The target is the Fe2OG dioxygenase domain-containing protein from Nostoc sphaeroides.

Target sequence: MELGFVKKRIEKFVDIKFNSVLANLYRDGSDSNGWHSDNEKELGENPIIASLSLGASRKFKLRNNRNGENIDLILENGSLLIMAGSTQTYWKHTVPKTRQNVSPRINLTYRVVNNLNP

Starting nanobody, numbered sequentially along the chain: QVQLQESGGGLVQAGGSLRLSCTVSGRTDGTLASGWFRQAAGKGREFVAAMYKPGGRLYHTDSVKGRFTISKDSAKNTMYLQMNSLKPEDTAVYYCAHSIFQTVRPERTPYNNWGQGTQVTVSS

Predicted starting complex, target first:
Amino acid sequence: MELGFVKKRIEKFVDIKFNSVLANLYRDGSDSNGWHSDNEKELGENPIIASLSLGASRKFKLRNNRNGENIDLILENGSLLIMAGSTQTYWKHTVPKTRQNVSPRINLTYRVVNNLNP
Amino acid sequence: QVQLQESGGGLVQAGGSLRLSCTVSGRTDGTLASGWFRQAAGKGREFVAAMYKPGGRLYHTDSVKGRFTISKDSAKNTMYLQMNSLKPEDTAVYYCAHSIFQTVRPERTPYNNWGQGTQVTVSS
């Protein structure tokens, strides 16, 4: 499998060069990812993050830290979600558990990790 | 914070034209998508058109293709919806929207900033 090929297709869509990918496996509905932001220092301010979902559909939720606004998505096989601007500062996201029988899902999270060690 | 204000709505006869404007203020440096939605009485909000960054890719829902055109004047921070050959079924409140998110399908992009809406009424 050519992760570099998939990365280049995504980079063409968003006109951004990514240098990092994180893969997460959700084996079934009991696997989840709690509320968080991708706000690690090495990502810098206002990172552009591309999330590619493969396999089973899973619910993906965004919540605004300031006003509590919620955005609910279903990330289906082959879907691409781009998050930009102040998302990682003012929004949290989660993939909640589900009791439904779901097949495995893999999420590929593409990011730009800044070189902090010149 | 992006603030959006629509204008240009009104009453128009079938076959006529209107141009809606969406004036944008505040910080736009993270905006990945801008678009127009509409909501007819008793119906849900539906996608009309969008402009994606980068590249300025344009999308129009099938029912308005060839009749409506989304465009932008960057100098005025204004997005437009040119609506030609209007039909009574185009009657709705029209909303402009911005998003710091994108999906490959603009109708499924979660828009996180909305204007207050402008009424368009097309009489037969």
């Amino acid at each position: 499998m050519e992760l570099g090929f998939v990365k280049k297709r995504i980079e063409k869509f968003v006109d951004i060069k990514f240098n990092s990918v994180l893969a997460n496996l959700y084996r079934d509905g009991s696997d989840s990812n709690g509320w968080h932001s991708d706000n690690e220092k090495e990502l810098g301010e206002n990172p552009i993050i591309a999330s590619l979902s493969l396999g089973a559909s899973r619910k993906f939720k965004l919540r605004n830290n300031r006003n509590g606004e919620n955005i609910d998505l279903i990330l289906e096989n082959g879907s691409l979600l781009i998050m930009a601007g102040s998302t990682q500062t003012y929004w949290k996201h989660t993939v909640p558990k589900t009791r439904q029988n779901v097949s495995p899902r893999i999420n590929l999270t593409y990011r730009v990790v800044n070189n902090l060690n010149p | 914070q992006v603030q959006l204000q629509e204008s240009g709505g009104g009453l128009v006869q079938a076959g006529g034209s209107l141009r809606l404007s969406c004036t944008v203020s505040g910080r736009t440096d993270g905006t990945l998508a801008s678009g127009w939605f509409r909501q007819a009485a008793g119906k849900g909000r539906e996608f009309v058109a969008a402009m994606y960054k980068p590249g300025g890719r344009l999308y129009h829902t099938d029912s308005v293709k060839g009749r409506f055109t989304i465009s932008k004047d960057s100098a005025k921070n204004t997005m437009y919806l040119q609506m030609n050959s209007l039909k009574p079924e185009d009657t709705a409140v029209y909303y402009c929207a911005h998003s710091i998110f994108q999906t490959v399908r603009p109708e499924r992009t979660p828009y996180n900033n909305w204007g207050q809406g402008t009424q368009v009424t097309v009489s037969s």

However plausible they look, all structures and binding effects here are computed predictions, not measurements.

## Mutant 1

Problem: What is the binding outcome of R27Y+V104I+P110V in the starting binder?

Solution: A large predicted reduction. Originally, R27 in CDR1 only grazes target N46, while in CDR3, V104 rests on target L80 and P110 on target I71 and L73. The mutant has no reliable pose, and the loss cannot be assigned to any one replacement. The starting design remains the running best.

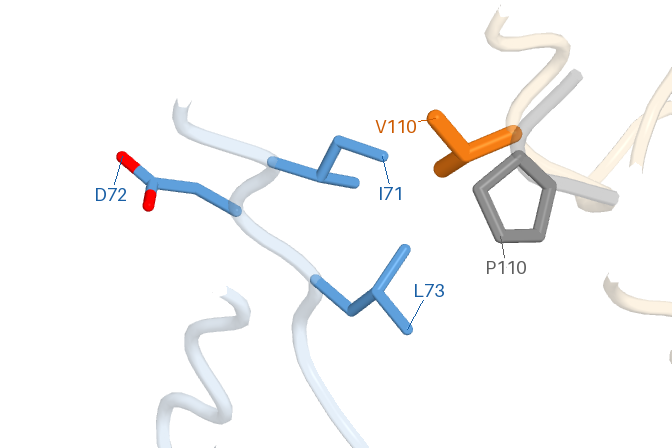
P110V beside target I71, D72 and L73, with the old side chain gray, the new one orange and target residues blue. Here and below, any dashes link polar atoms that lie close in one sampled model; the text follows the consensus of the predictions, so the two can differ.

## Mutant 2

Problem: Suppose N112L is introduced into the running best. What happens to its binding?

Solution: It probably weakens greatly. N112 in CDR3 lies against target W91. Leucine is similar in size but lacks the amide's ability to hydrogen-bond, which may matter here. With no trustworthy pose to inspect, the cause stays uncertain.

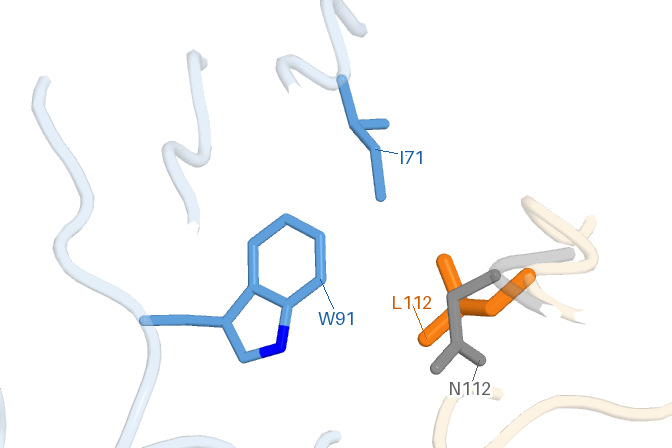
N112L with target I71 and W91.

## Mutant 3

Problem: If the running best acquires P110L, which way does binding move?

Solution: Sharply downward, most likely. P110 sits on the hydrophobic strand residues I71 and L73 of the target. Leucine might seem suited to them, yet no dependable pose emerges. Proline's ring restricts the backbone, so it may be holding CDR3 in a shape that fits.

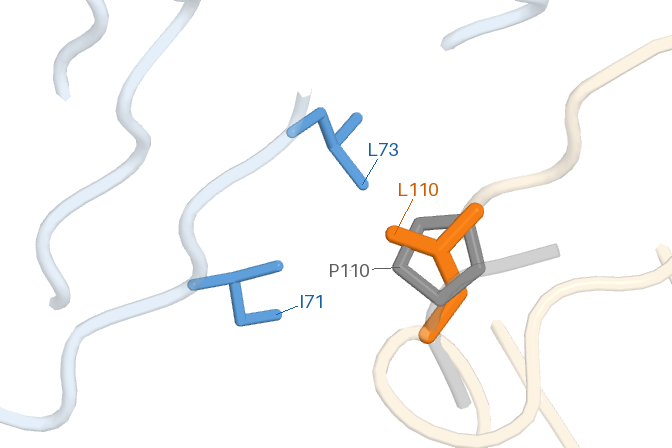
P110L with target I71 and L73.

## Mutant 4

Problem: Is the interaction with the target likely to be reinforced by T103H?

Solution: No, it is likely left as is. T103 in CDR3 touches target L81, whereas histidine packs against target S79 and hydrogen-bonds to it. Binder V104 also gains a backbone hydrogen bond with target L80, and binder P110 reaches target L81. These additions bring no clear predicted benefit, so the starting design stays.

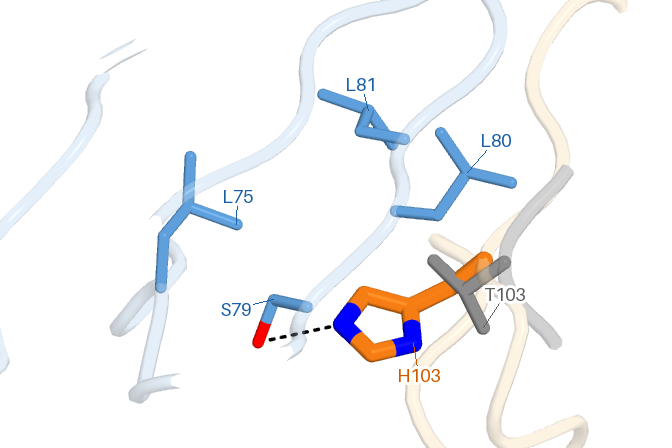
T103H with target L75, S79, L80 and L81.

## Mutant 5

Problem: How does binding shift if the running best takes on L32R+R57I+P110R?

Solution: It likely weakens drastically. Beforehand, L32 in CDR1 contacts target I82 and A84, R57 in CDR2 leans on target F13, and P110 covers target I71 and L73. Afterward, the binder cannot be placed with confidence. Putting charges against hydrophobic surfaces and losing the proline are plausible costs, but this mutant does not separate them.

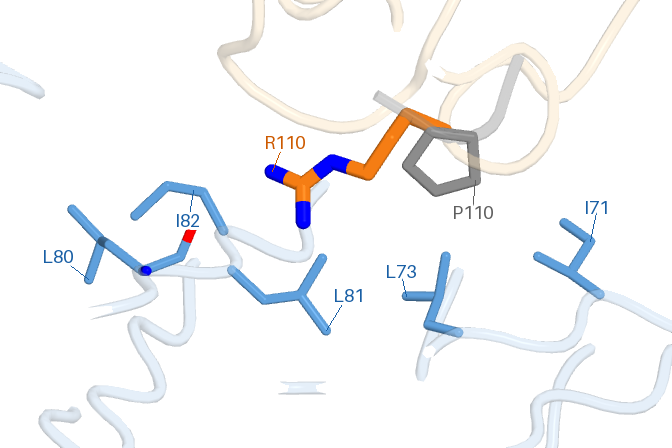
P110R, laid onto the earlier design's pose, with target I71, L73, L80, L81 and I82.

## Mutant 6

Problem: Does G30L+F101M+V104I reduce the binder's affinity for the target?

Solution: Yes, predicted affinity decreases. In CDR1, G30 only skims target A84 and G85, while leucine reaches target S86 and Y90. In CDR3, methionine keeps F101's contacts with target L62 and M83 but trades target T87 and W91 for I71, L73 and L81. Position 104 moves from target L80 to F13.

Elsewhere, binder L32 exchanges target I82 for M83, and binder P54 leaves target V14 and D15. A flexible methionine may fill the hydrophobic patch less well than an aromatic ring, though any of these replacements could be responsible.

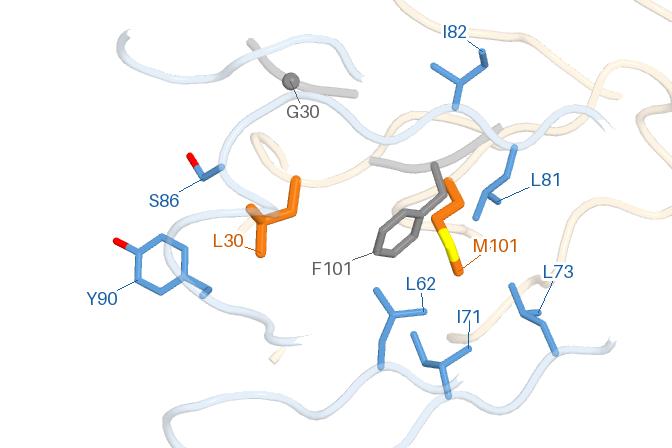
F101M and G30L with target L62, I71, L73, L81, I82, S86 and Y90.

## Mutant 7

Problem: What is the binding outcome of G30D?

Solution: A predicted improvement. Glycine brushes target A84 and G85, and aspartate only lightly touches target A84, S86 and Y90. Binder L32 gains target I48 and M83, and binder P54 trades target D15 for I48. Binder F101 loses target T87, and the salt bridge from binder R108 to target E76 disappears.

Aspartate's own contacts hardly explain the gain. It may instead steady CDR1, since it allows less backbone freedom than glycine. G30D is carried forward in the new running best.

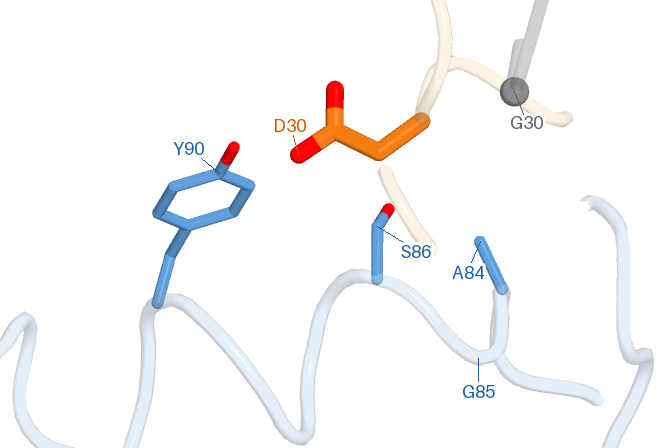
G30D with target A84, G85, S86 and Y90.

## Mutant 8

Problem: Suppose Y59S+T103A+P110T is introduced into the running best. What happens to its binding?

Solution: It probably becomes far weaker. In the running best, Y59 in CDR2 grazes target F13, T103 skims target F13, L80 and L81, and P110 rests on target L73. The mutant yields no credible pose. That fits a need for proline at 110, although the smaller side chains at 59 and 103 may also contribute.

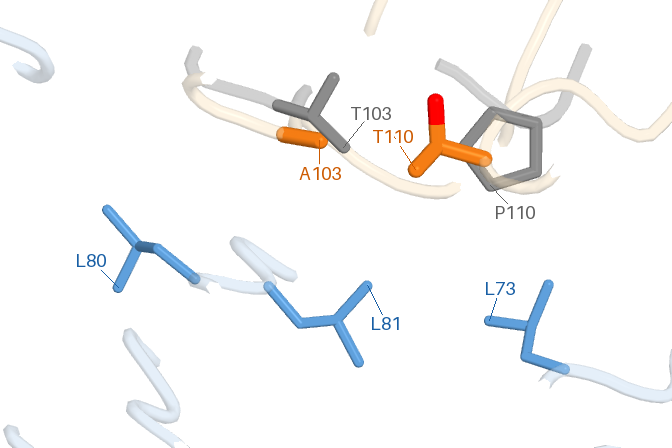
T103A and P110T with target L73, L80 and L81.

## Mutant 9

Problem: If the running best, now carrying D30, acquires N112L, which way does binding move?

Solution: Steeply downward, most likely. Here both asparagine and leucine contact target I71. Binder V104 gains target F13, while binder L32 and P54 both lose target I48. These modest shifts do not account for so large a drop. Still, the same result on both backgrounds suggests that asparagine offers something beyond packing, perhaps support for the loop's shape.

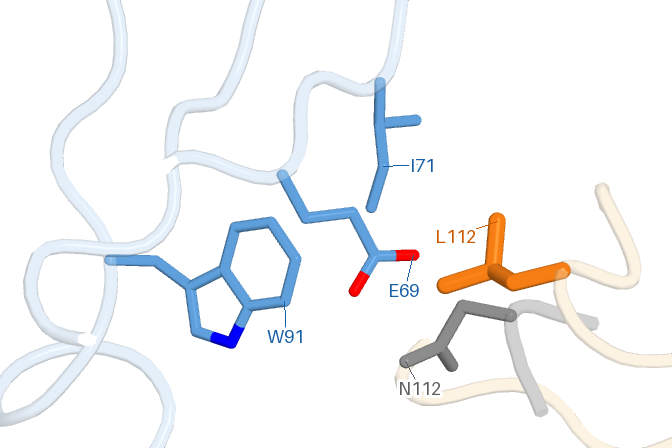
N112L with target E69, I71 and W91.

## Mutant 10

Problem: Is the interaction with the target likely to be reinforced by P54V?

Solution: Yes, it is likely reinforced. P54 in CDR2 contacts target I48, whereas valine settles against V14 on a target helix. Binder D29 gains a hydrogen bond to target S86, though binder L32 loses target I48. The small branched side chain plausibly suits this nonpolar spot and may let the loops seat better. P54V joins G30D in the running best.

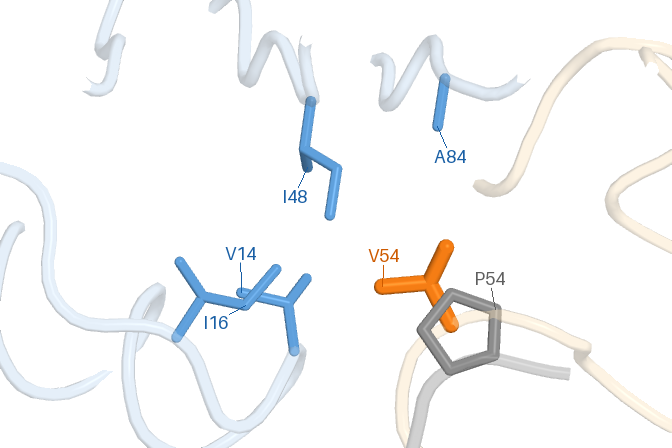
P54V with target V14, I16, I48 and A84.

## Mutant 11

Problem: How does binding shift if the running best takes on Y52L?

Solution: It likely weakens. Y52 in CDR2 packs against target F13, which leucine scarcely reaches. Binder V104 also shifts from target L80 to F13. The broad tyrosine ring probably makes a better partner for phenylalanine than the shorter leucine does, and Y52 is kept.

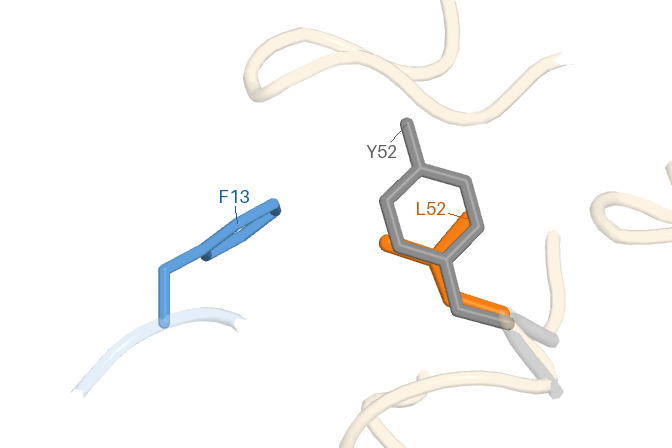
Y52L with target F13.

## Mutant 12

Problem: Does T31I reduce the binder's affinity for the target?

Solution: No, predicted affinity holds steady. Neither threonine nor isoleucine at this CDR1 position makes a lasting contact with the target, so the added hydrophobic surface apparently has nothing to meet. The running best keeps T31.

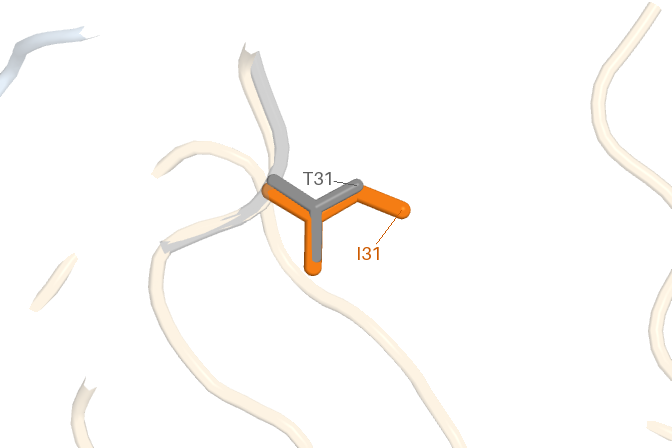
T31I, with no target residue close enough to be drawn.

## Mutant 13

Problem: What is the binding outcome of T103R+V104P+Y111W?

Solution: A predicted improvement. All these replacements lie in CDR3. T103 only skims the target, whereas arginine packs on target L81, presumably through its carbon chain. Proline keeps V104's contact with target L80 and adds F13. Position 111 makes no steady contact as either tyrosine or tryptophan, while neighboring P110 gains target L81.

Closer packing and a stiffer loop could explain the gain, but no single replacement can be credited. All three enter the running best.

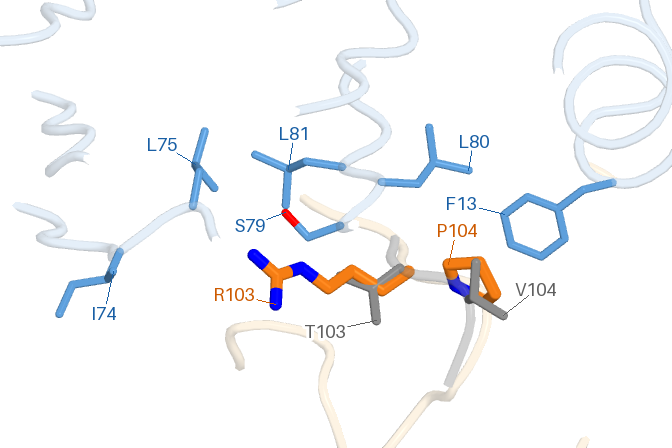
T103R and V104P with target F13, I74, L75, S79, L80 and L81.

## Mutant 14

Problem: Suppose P104L is introduced into the running best. What happens to its binding?

Solution: It probably weakens. Leucine touches target F13 and L80, just as proline does. Binder R103 gains a salt bridge to target E76, but binder P110 loses target L81. With the partners of position 104 unchanged, proline's advantage may lie in how it shapes the loop.

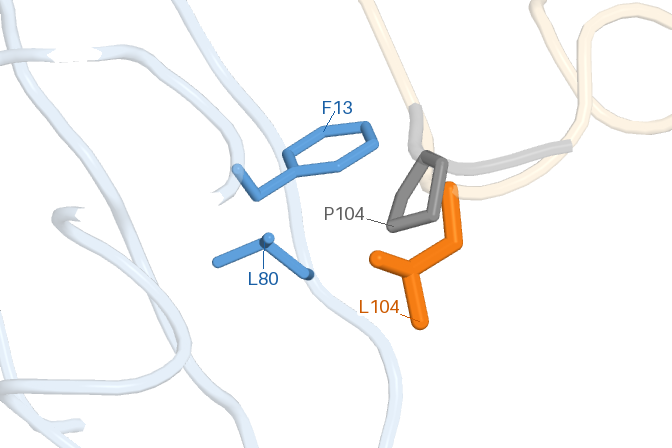
P104L with target F13 and L80.

## Mutant 15

Problem: If the running best acquires P104R, which way does binding move?

Solution: Downward, most likely. Arginine gives up proline's packing on target F13 and L80 for a hydrogen bond to the backbone of target G78. Binder R103 bonds to the backbone of target I74, but both it and binder P110 leave target L81, and binder R27 stops packing on target R66. The new polar contacts apparently fail to make up for the lost packing and rigidity, so P104 stays.

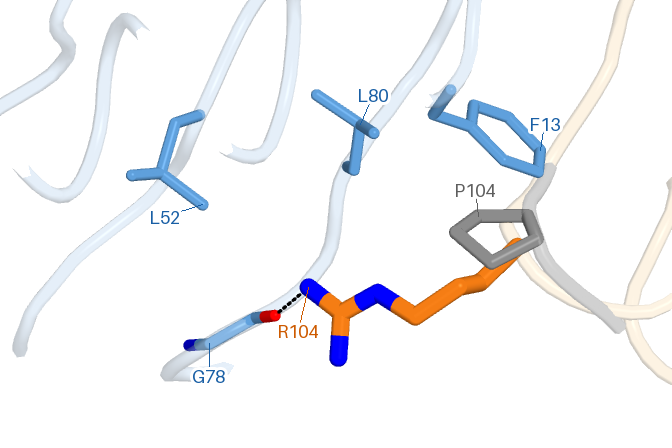
P104R with target F13, L52, G78 and L80.

## What the target favors

The best design overall is mutant 13, which carries G30D+P54V+T103R+V104P+Y111W. It is predicted to bind far better than the starting nanobody, with a confidently modelled interface.

Final sequence: QVQLQESGGGLVQAGGSLRLSCTVSGRTDDTLASGWFRQAAGKGREFVAAMYKVGGRLYHTDSVKGRFTISKDSAKNTMYLQMNSLKPEDTAVYYCAHSIFQRPRPERTPWNNWGQGTQVTVSS

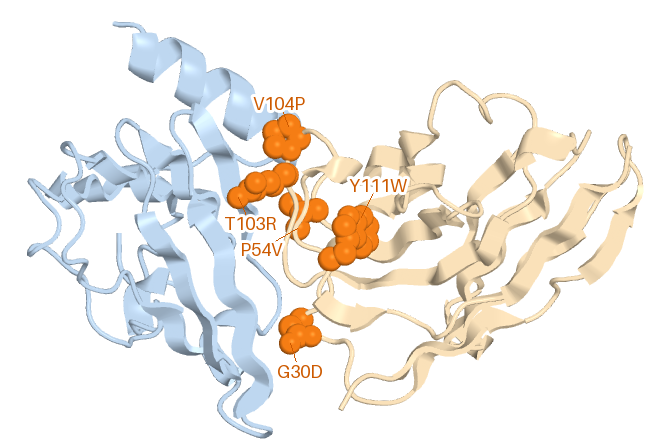
The final complex, with the target pale blue, the binder pale orange and side chains that differ from the start as orange spheres.

The predictions favor a well-shaped CDR3 laid across the target's hydrophobic strands. Binder F101 sits among target L62, I71, L73, L81 and M83, binder I100 meets target I71 and W91, and binder Q102 pairs backbone to backbone with target I82. Proline is preferred at 104, against target F13 and L80, and at 110, against target L73 and L81. Asparagine is favored over leucine at 112, while 103 accepts more than one polar side chain.

In CDR2, the predictions favor an aromatic ring at 52, joining R57 on target F13, and valine at 54 against target V14 and I48. In CDR1, hydrophobic L32 covers target I82, M83 and A84, while polar residues secure the edge: binder D29 hydrogen-bonds to target S86, binder D30 to target W91, and binder R27 to target Y90.

The changes to avoid, by these predictions, are replacing either CDR3 proline, putting leucine at 52 or 112, and trading hydrophobic packing for extra hydrogen bonds or salt bridges.